Researcher: The target is bacterial thioredoxin: MALEFDDSNFEEEVVNSETPVVVDFSATWCGPCQQLAPIIDELAGEYEGRVKIGKVDIDKAQATAASYGIMSVPCVLYFKGGEKVDQDIGLNPKSVYKEKIDGLL

The starting minibinder is: SRENREYLRSFGDSYILGRMEGLPLARIMRNIKIQLLEYFRYDPELYAEYKRRVDTESDEELGEHFRGQAMAQ

Folding the sequences together gives this model.
């Protein structure tokens, strides 16, 4: 299962992480986000121990969403060394996410 | 395509769910418009069609379009 990030833990879990991190920005009212959620959960299991994968609810973690300029959901951000290195806007096939995650390793 | 139709229907879900949660229509539609144009960015005909709709239709008109697609299931 994917981790849950919010304004209280984002720095520790993502910025200070020793492993790459993938963050799914979402909202409860977002239809495509509901379709992406199970894909993100699958990837979290597949990369456990190698890549940290979690979710942010943009309505609950408003400061985090603002600091990364999240303009729409779903939006997946990729982090390495605490810095954003890539992103995907919208819903994509699982293979797209997997290819980018493998590129972080 | 089937994938395009399924994705467009999911915007209808966003419209329905966002309205049920009491979100302002403008906030729902801002999200849909950005995601829609990004999705079709490499399909010139559909991009042009949806860009025209985004630029000329009201949030209510465009929102009802997506609600209709979700209800067509």
């Amino acid at each position: 299962m994917a981790l849950e990030f919010d304004d209280s833990n984002f720095e520790e879990e993502v910025v200070n992480s020793e492993t790459p991190v993938v963050v799914d920005f979402s909202a409860t009212w977002c239809g495509p986000c509901q379709q992406l959620a199970p894909i993100i959960d699958e990837l979290a299991g597949e990369y456990e121990g190698r890549v940290k994968i979690g979710k942010v609810d943009i309505d609950k973690a408003q400061a985090t969403a603002a600091s990364y300029g999240i303009m729409s959901v779903p939006c997946v951000l990729y982090f390495k060394g605490g810095e954003k290195v890539d992103q995907d806007i919208g819903l994509n096939p699982k293979s797209v996410y997997k290819e980018k995650i493998d590129g972080l390793l | 395509s089937r994938e395009n139709r399924e994705y467009l229907r999911s915007f209808g879900d966003s419209y329905i769910l966002g309205r049920m949660e009491g979100l302002p229509l403008a906030r729902i539609m801002r999200n849909i418009k950005i995601q829609l144009l990004e999705y079709f960015r490499y399909d010139p005909e559909l991009y042009a069609e949806y860009k025209r709709r985004v630029d000329t239709e009201s949030d209510e008109e465009l929102g009802e379009h997506f609600r209709g697609q979700a209800m067509a299931q």

Modeller: Every structure and outcome here comes from computational prediction, with no assay behind it.

Researcher: The first candidate is Q35F, in the binder's second helix. Q35 rests against the target's S72 and V73, hydrogen bonding to S72 and to the backbone of V73, P74 and G90. Does this variant outperform the starting design at binding?

Modeller: No, it is predicted to underperform by a wide margin, and it cannot be placed on the target with confidence. Glutamine's amide both donates and accepts hydrogen bonds, which suits exposed loop backbone. A phenyl ring cannot replace those bonds and probably crowds the site.

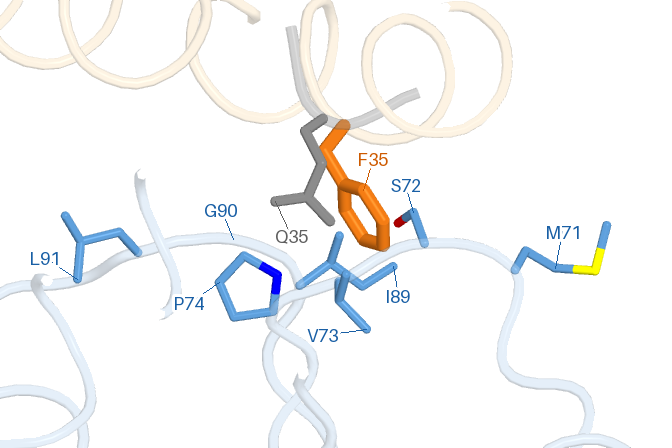
Q35F laid onto the earlier design's pose near target S72, V73, P74 and G90, with the old side chain gray, the new one orange and target residues blue. Dashes in these pictures mark polar contacts in a single prediction; the text goes by what most predictions agree on, which may be fewer bonds.

Researcher: One turn away, binder N31 touches target W29 and S72 and hydrogen bonds to the backbone of V73. How would N31Y change engagement with the target?

Modeller: It greatly weakens predicted engagement. No reliable pose emerges, so I can only infer that tyrosine is too large for a space where a short amide reaches the target's backbone.

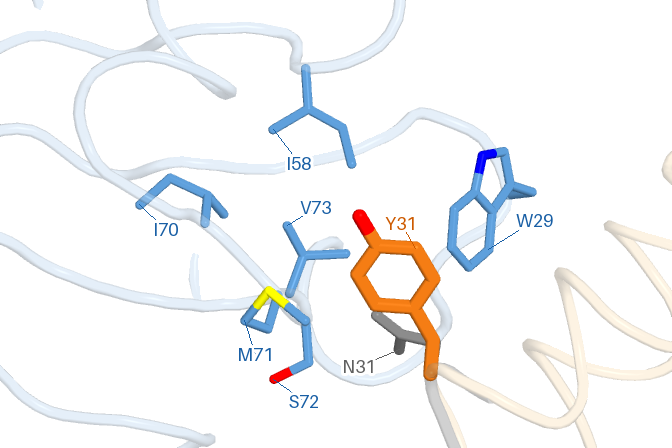
N31Y laid onto the earlier design's pose, with target W29, S72 and V73 among the residues shown.

Researcher: On the same binder helix, I34 lies against target M71 and S72. Is binding impaired by I34T?

Modeller: Yes, predicted binding is impaired, and the starting design remains the running best. The variant's placement is uncertain, but threonine is smaller and more polar, so it probably covers the target's methionine less well.

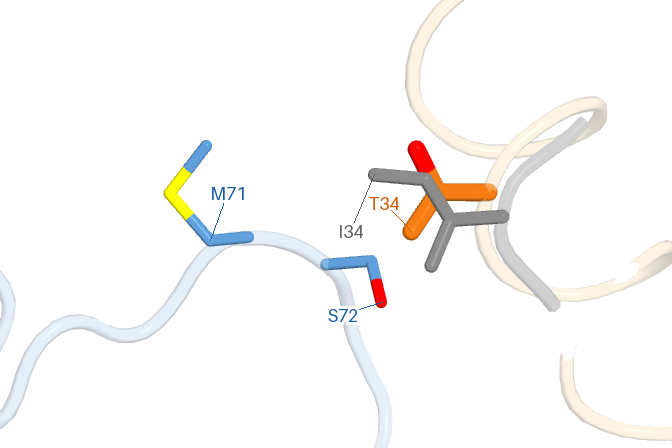
I34T beside target M71 and S72.

Researcher: L23, in a binder loop, leans on target W29. Does L23V outperform the running best?

Modeller: Yes, it outperforms in the predictions and becomes the running best. Valine still touches W29, so the contacts alone don't explain the gain. A shorter hydrophobic side chain may let the loop settle more comfortably against the tryptophan.

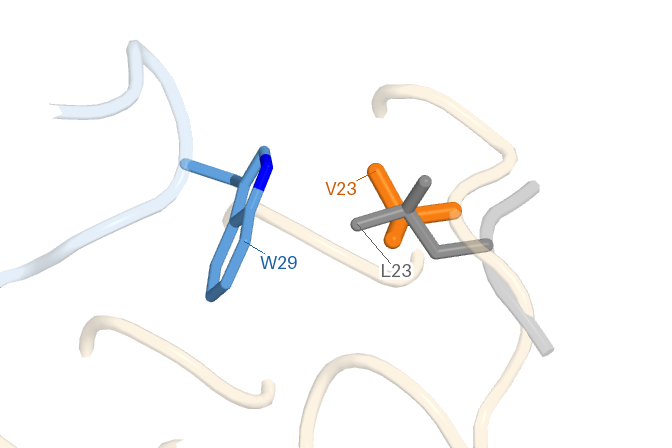
L23V beside target W29.

Researcher: With V23 in place, binder N31 touches target W29, S72 and V73 and bonds to the V73 backbone. How would N31H change engagement?

Modeller: It sharply weakens modelled engagement. Histidine keeps the same partners and the backbone hydrogen bond, so no lost contact accounts for this. Its ring may make that bond only with poorer geometry in a tight space.

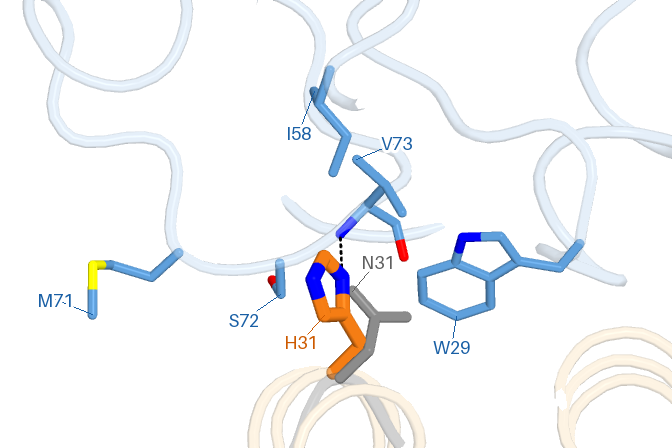
N31H among target W29, I58, M71, S72 and V73.

Researcher: In the binder's first helix, F11 sits against target P32. Is binding impaired by F11L?

Modeller: Not at all; predicted binding is enhanced, and F11L joins L23V in the running best. Leucine keeps the contact with P32. An aromatic ring appears unnecessary here, and leucine may fit the proline better or favor the helix more.

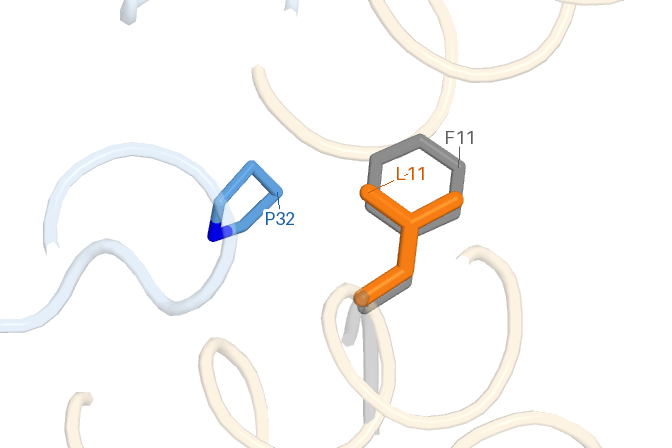
F11L beside target P32.

Researcher: The next candidate pairs D13Q with L36V. Binder D13, in the first helix, only grazes target W29 and G31, while L36, in the second, has no lasting target contact. Does the pair outperform the running best?

Modeller: Yes, it is predicted to outperform, and both mutations are carried forward. Q13 grazes the same residues, and V36 makes no regular contact either. Removing a charge at the interface's edge or altering the binder's own packing could help, but neither mutation can be credited separately.

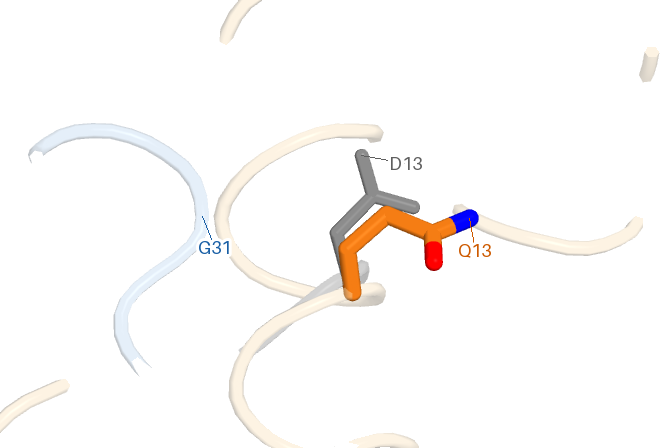
D13Q near target G31.

Researcher: Binder Q13 now brushes target W29 and G31. How would Q13W change engagement?

Modeller: It leaves predicted engagement about the same, so Q13 stays. Tryptophan makes only a glancing contact with W29. The position probably lies too far toward the rim for a large ring to bury useful surface.

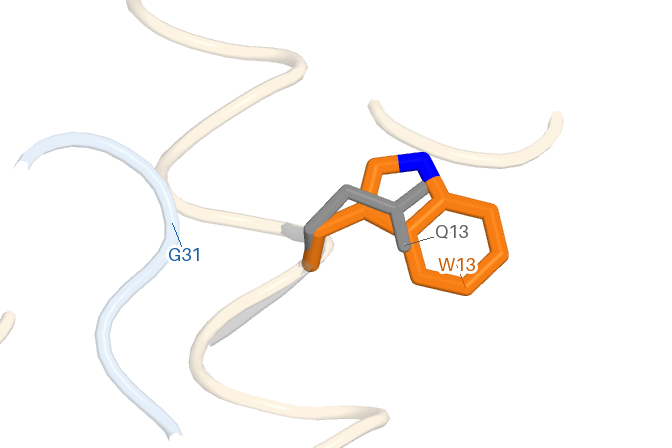
Q13W near target G31.

Researcher: Y39, on the binder's second helix, just reaches target L91. Is binding impaired by Y39F?

Modeller: No, computed binding is preserved, and without a gain the running best keeps Y39. Phenylalanine meets L91 just as lightly, suggesting that the tyrosine hydroxyl contributes little.

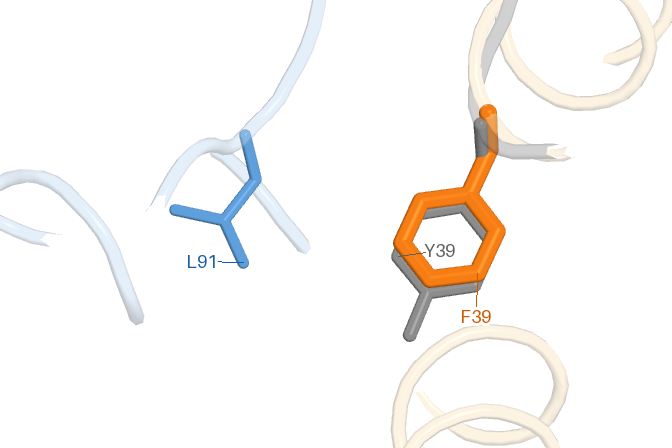
Y39F near target L91.

Researcher: S14, in the binder's first helix, hydrogen bonds to the backbone of target G31. Does S14Q outperform the running best?

Modeller: No, it underperforms badly in the predictions. Yet glutamine keeps the bond and adds contact with target W29 and C30. Elsewhere, binder S10 now touches target G31, and binder R41 hydrogen bonds to target N92. These additions don't explain the decline; the longer side chain may push the helix into a less favorable position.

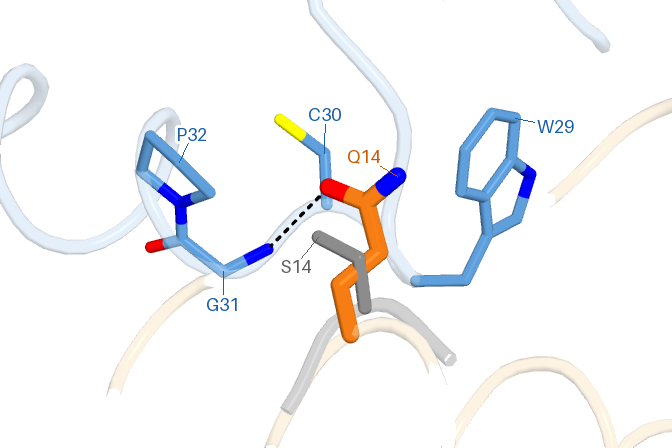
S14Q beside target W29, C30, G31 and P32.

Researcher: Binder N31 is still nestled among target W29, S72 and V73, with its backbone hydrogen bond. How would N31I change engagement?

Modeller: It weakens predicted engagement severely. Isoleucine retains only the W29 contact, and its side chain cannot hydrogen bond. Binder S14 and I28 come to touch W29, but binder Q35 loses its hydrogen bond to S72 and its packing against S72 and V73. This suggests that N31 also helps hold Q35 against the target loop.

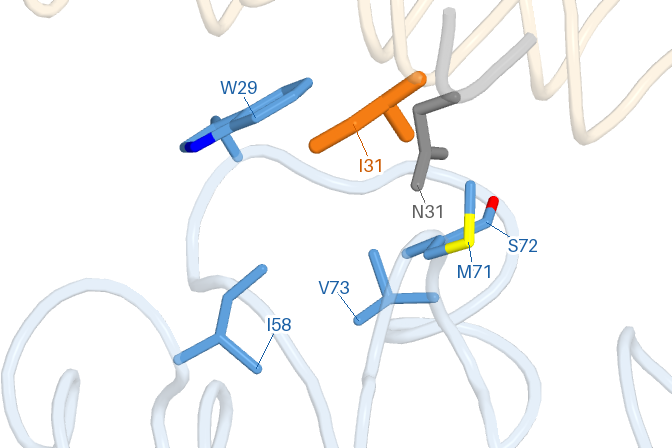
N31I among target W29, I58, M71, S72 and V73.

Researcher: In the running best, Q35 lies against target S72 and V73, bonding to S72 and the backbone of V73 and P74. Is binding impaired by Q35W?

Modeller: Yes, it is expected to be heavily impaired, and no dependable bound arrangement emerges. As with phenylalanine, a bulky ring probably cannot reproduce the amide's network, even though tryptophan can donate a hydrogen bond.

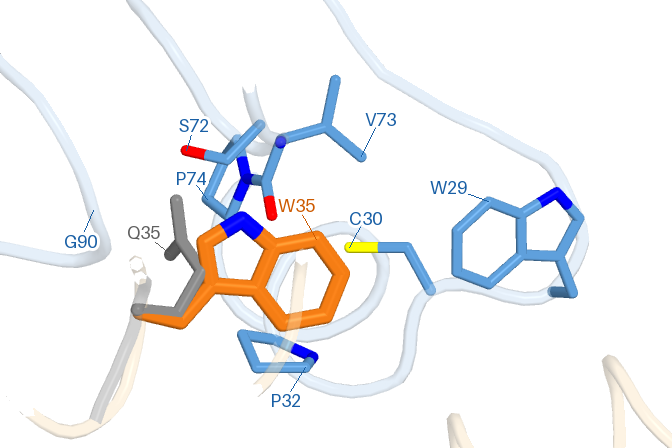
Q35W laid onto the earlier design's pose near target W29, S72, V73 and P74.

Researcher: Another candidate replaces binder S14, the partner of the target's G31 backbone. Does S14M outperform the running best?

Modeller: No, it is predicted to underperform. Methionine touches target W29, C30 and P32 but loses the hydrogen bond. Since glutamine keeps that bond and suffers a larger drop, excess length is the likelier shared problem.

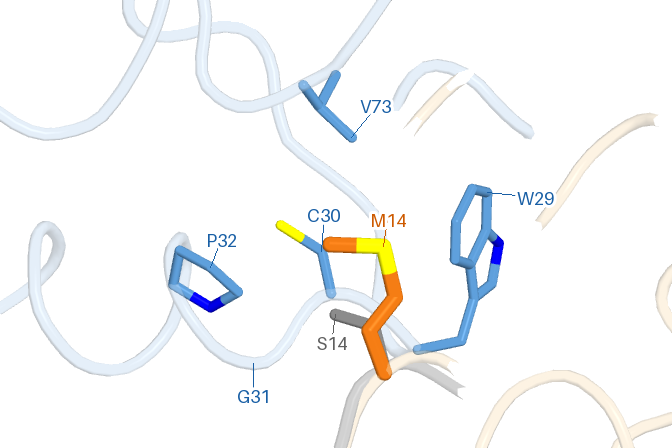
S14M beside target W29, C30, G31, P32 and V73.

Researcher: On the binder's second helix, R30 skims target M71 and Y39 skims target L91. How would R30M with Y39S change engagement?

Modeller: Together they leave modelled engagement essentially unchanged, and neither is kept. M30 still skims M71, while S39 has no persistent contact. Both positions seem peripheral, although opposing effects could cancel.

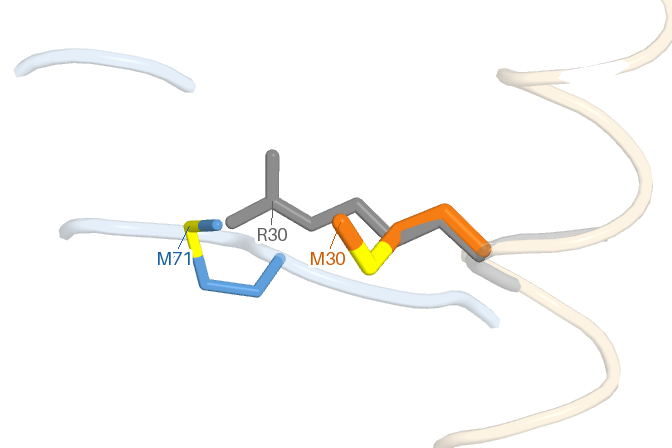
R30M near target M71.

Researcher: G18, in the binder's first helix, makes only faint contact with target W29. Is binding impaired by G18Y?

Modeller: Yes, predicted binding is greatly impaired. Tyrosine's contact with W29 is also faint, so the contacts offer no explanation. Glycine may leave room that the neighboring binder residues need to close around the tryptophan. A position with little contact is not necessarily free to change.

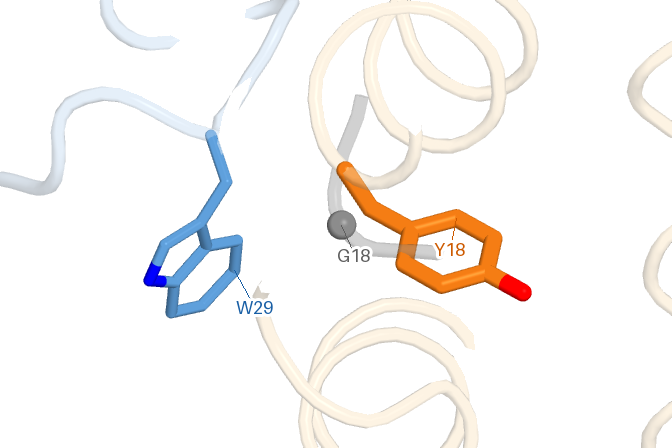
G18Y near target W29.

Researcher: D55 and H65, in the binder's third and fourth helices, make no sustained contact with the target. Does D55E with H65F outperform the running best?

Modeller: No, they are predicted to perform alike, so neither mutation is carried forward. The new residues also stay off the interface, which probably explains the lack of effect.

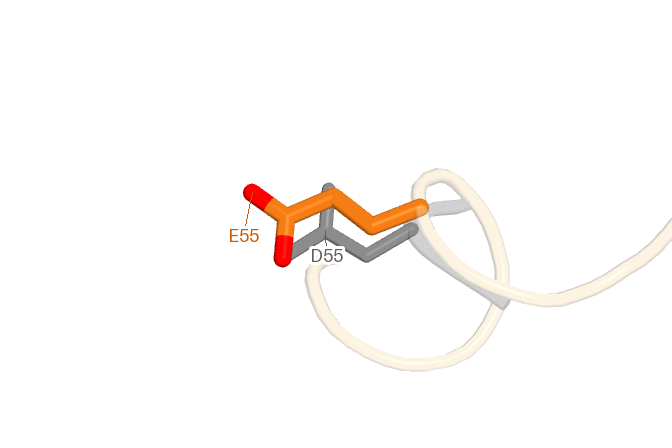
D55E, with no target residue close enough to be drawn.

Researcher: In the running best, I34 still rests on target M71 and S72. How would I34T change engagement in this background?

Modeller: It again weakens predicted engagement. Here threonine keeps S72 but loses M71, supporting the inference that isoleucine's larger hydrophobic surface is needed to reach the methionine.

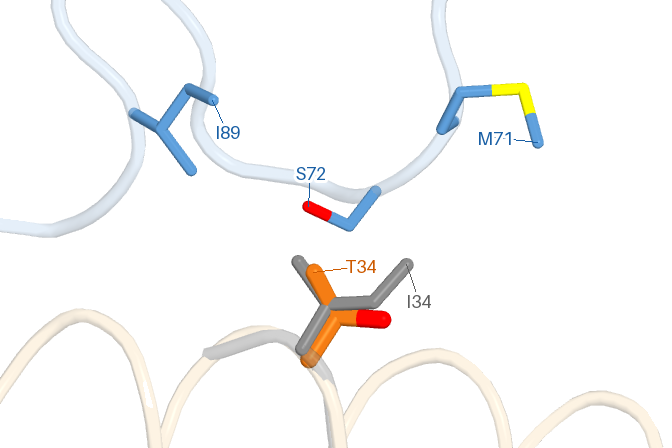
I34T near target M71, S72 and I89.

Researcher: Which candidate is best overall?

Modeller: The one carrying F11L, D13Q, L23V and L36V. It ranks far above the start in predicted binding, and its interface is modelled with confidence.

Its sequence is: SRENREYLRSLGQSYILGRMEGVPLARIMRNIKIQVLEYFRYDPELYAEYKRRVDTESDEELGEHFRGQAMAQ

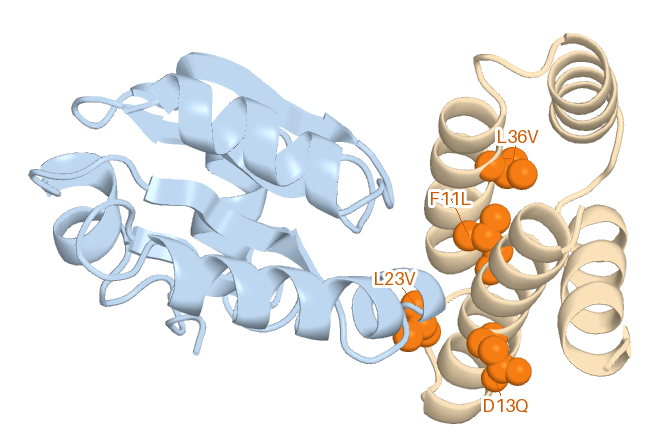
The whole final complex, with the target pale blue, the binder pale orange and the side chains that differ from the start as orange spheres.

Researcher: What does this target want from a binder?

Modeller: The predictions favor precisely sized polar side chains facing the target's backbone. Binder N31 and Q35 place amides against the target loop from S72 to P74, and binder S14 offers a small hydroxyl to target G31. Every replacement tried at these positions fares worse, even those that keep a hydrogen bond.

Around them, the predictions favor moderately sized hydrophobic side chains: valine over leucine at binder position 23 against target W29, leucine over phenylalanine at 11 against target P32, and isoleucine over threonine at 34 against target M71.

Other contacts are present but untested by mutation. Binder L17 and E21 flank target W29, with E21 also hydrogen bonding to target T28. Binder Y7 and S10 meet target P32, and Y7 also reaches target L91. Binder R27 forms a salt bridge with target D59, and binder E38 lies against target I89.

Binder positions 13, 30 and 39 at the rim, and 55 and 65 away from it, appear tolerant of the changes tried. The predictions argue against rings at 31 or 35, a purely hydrophobic side chain at 31, long side chains at 14 and bulk at G18. Added contacts are no sign of improvement by themselves.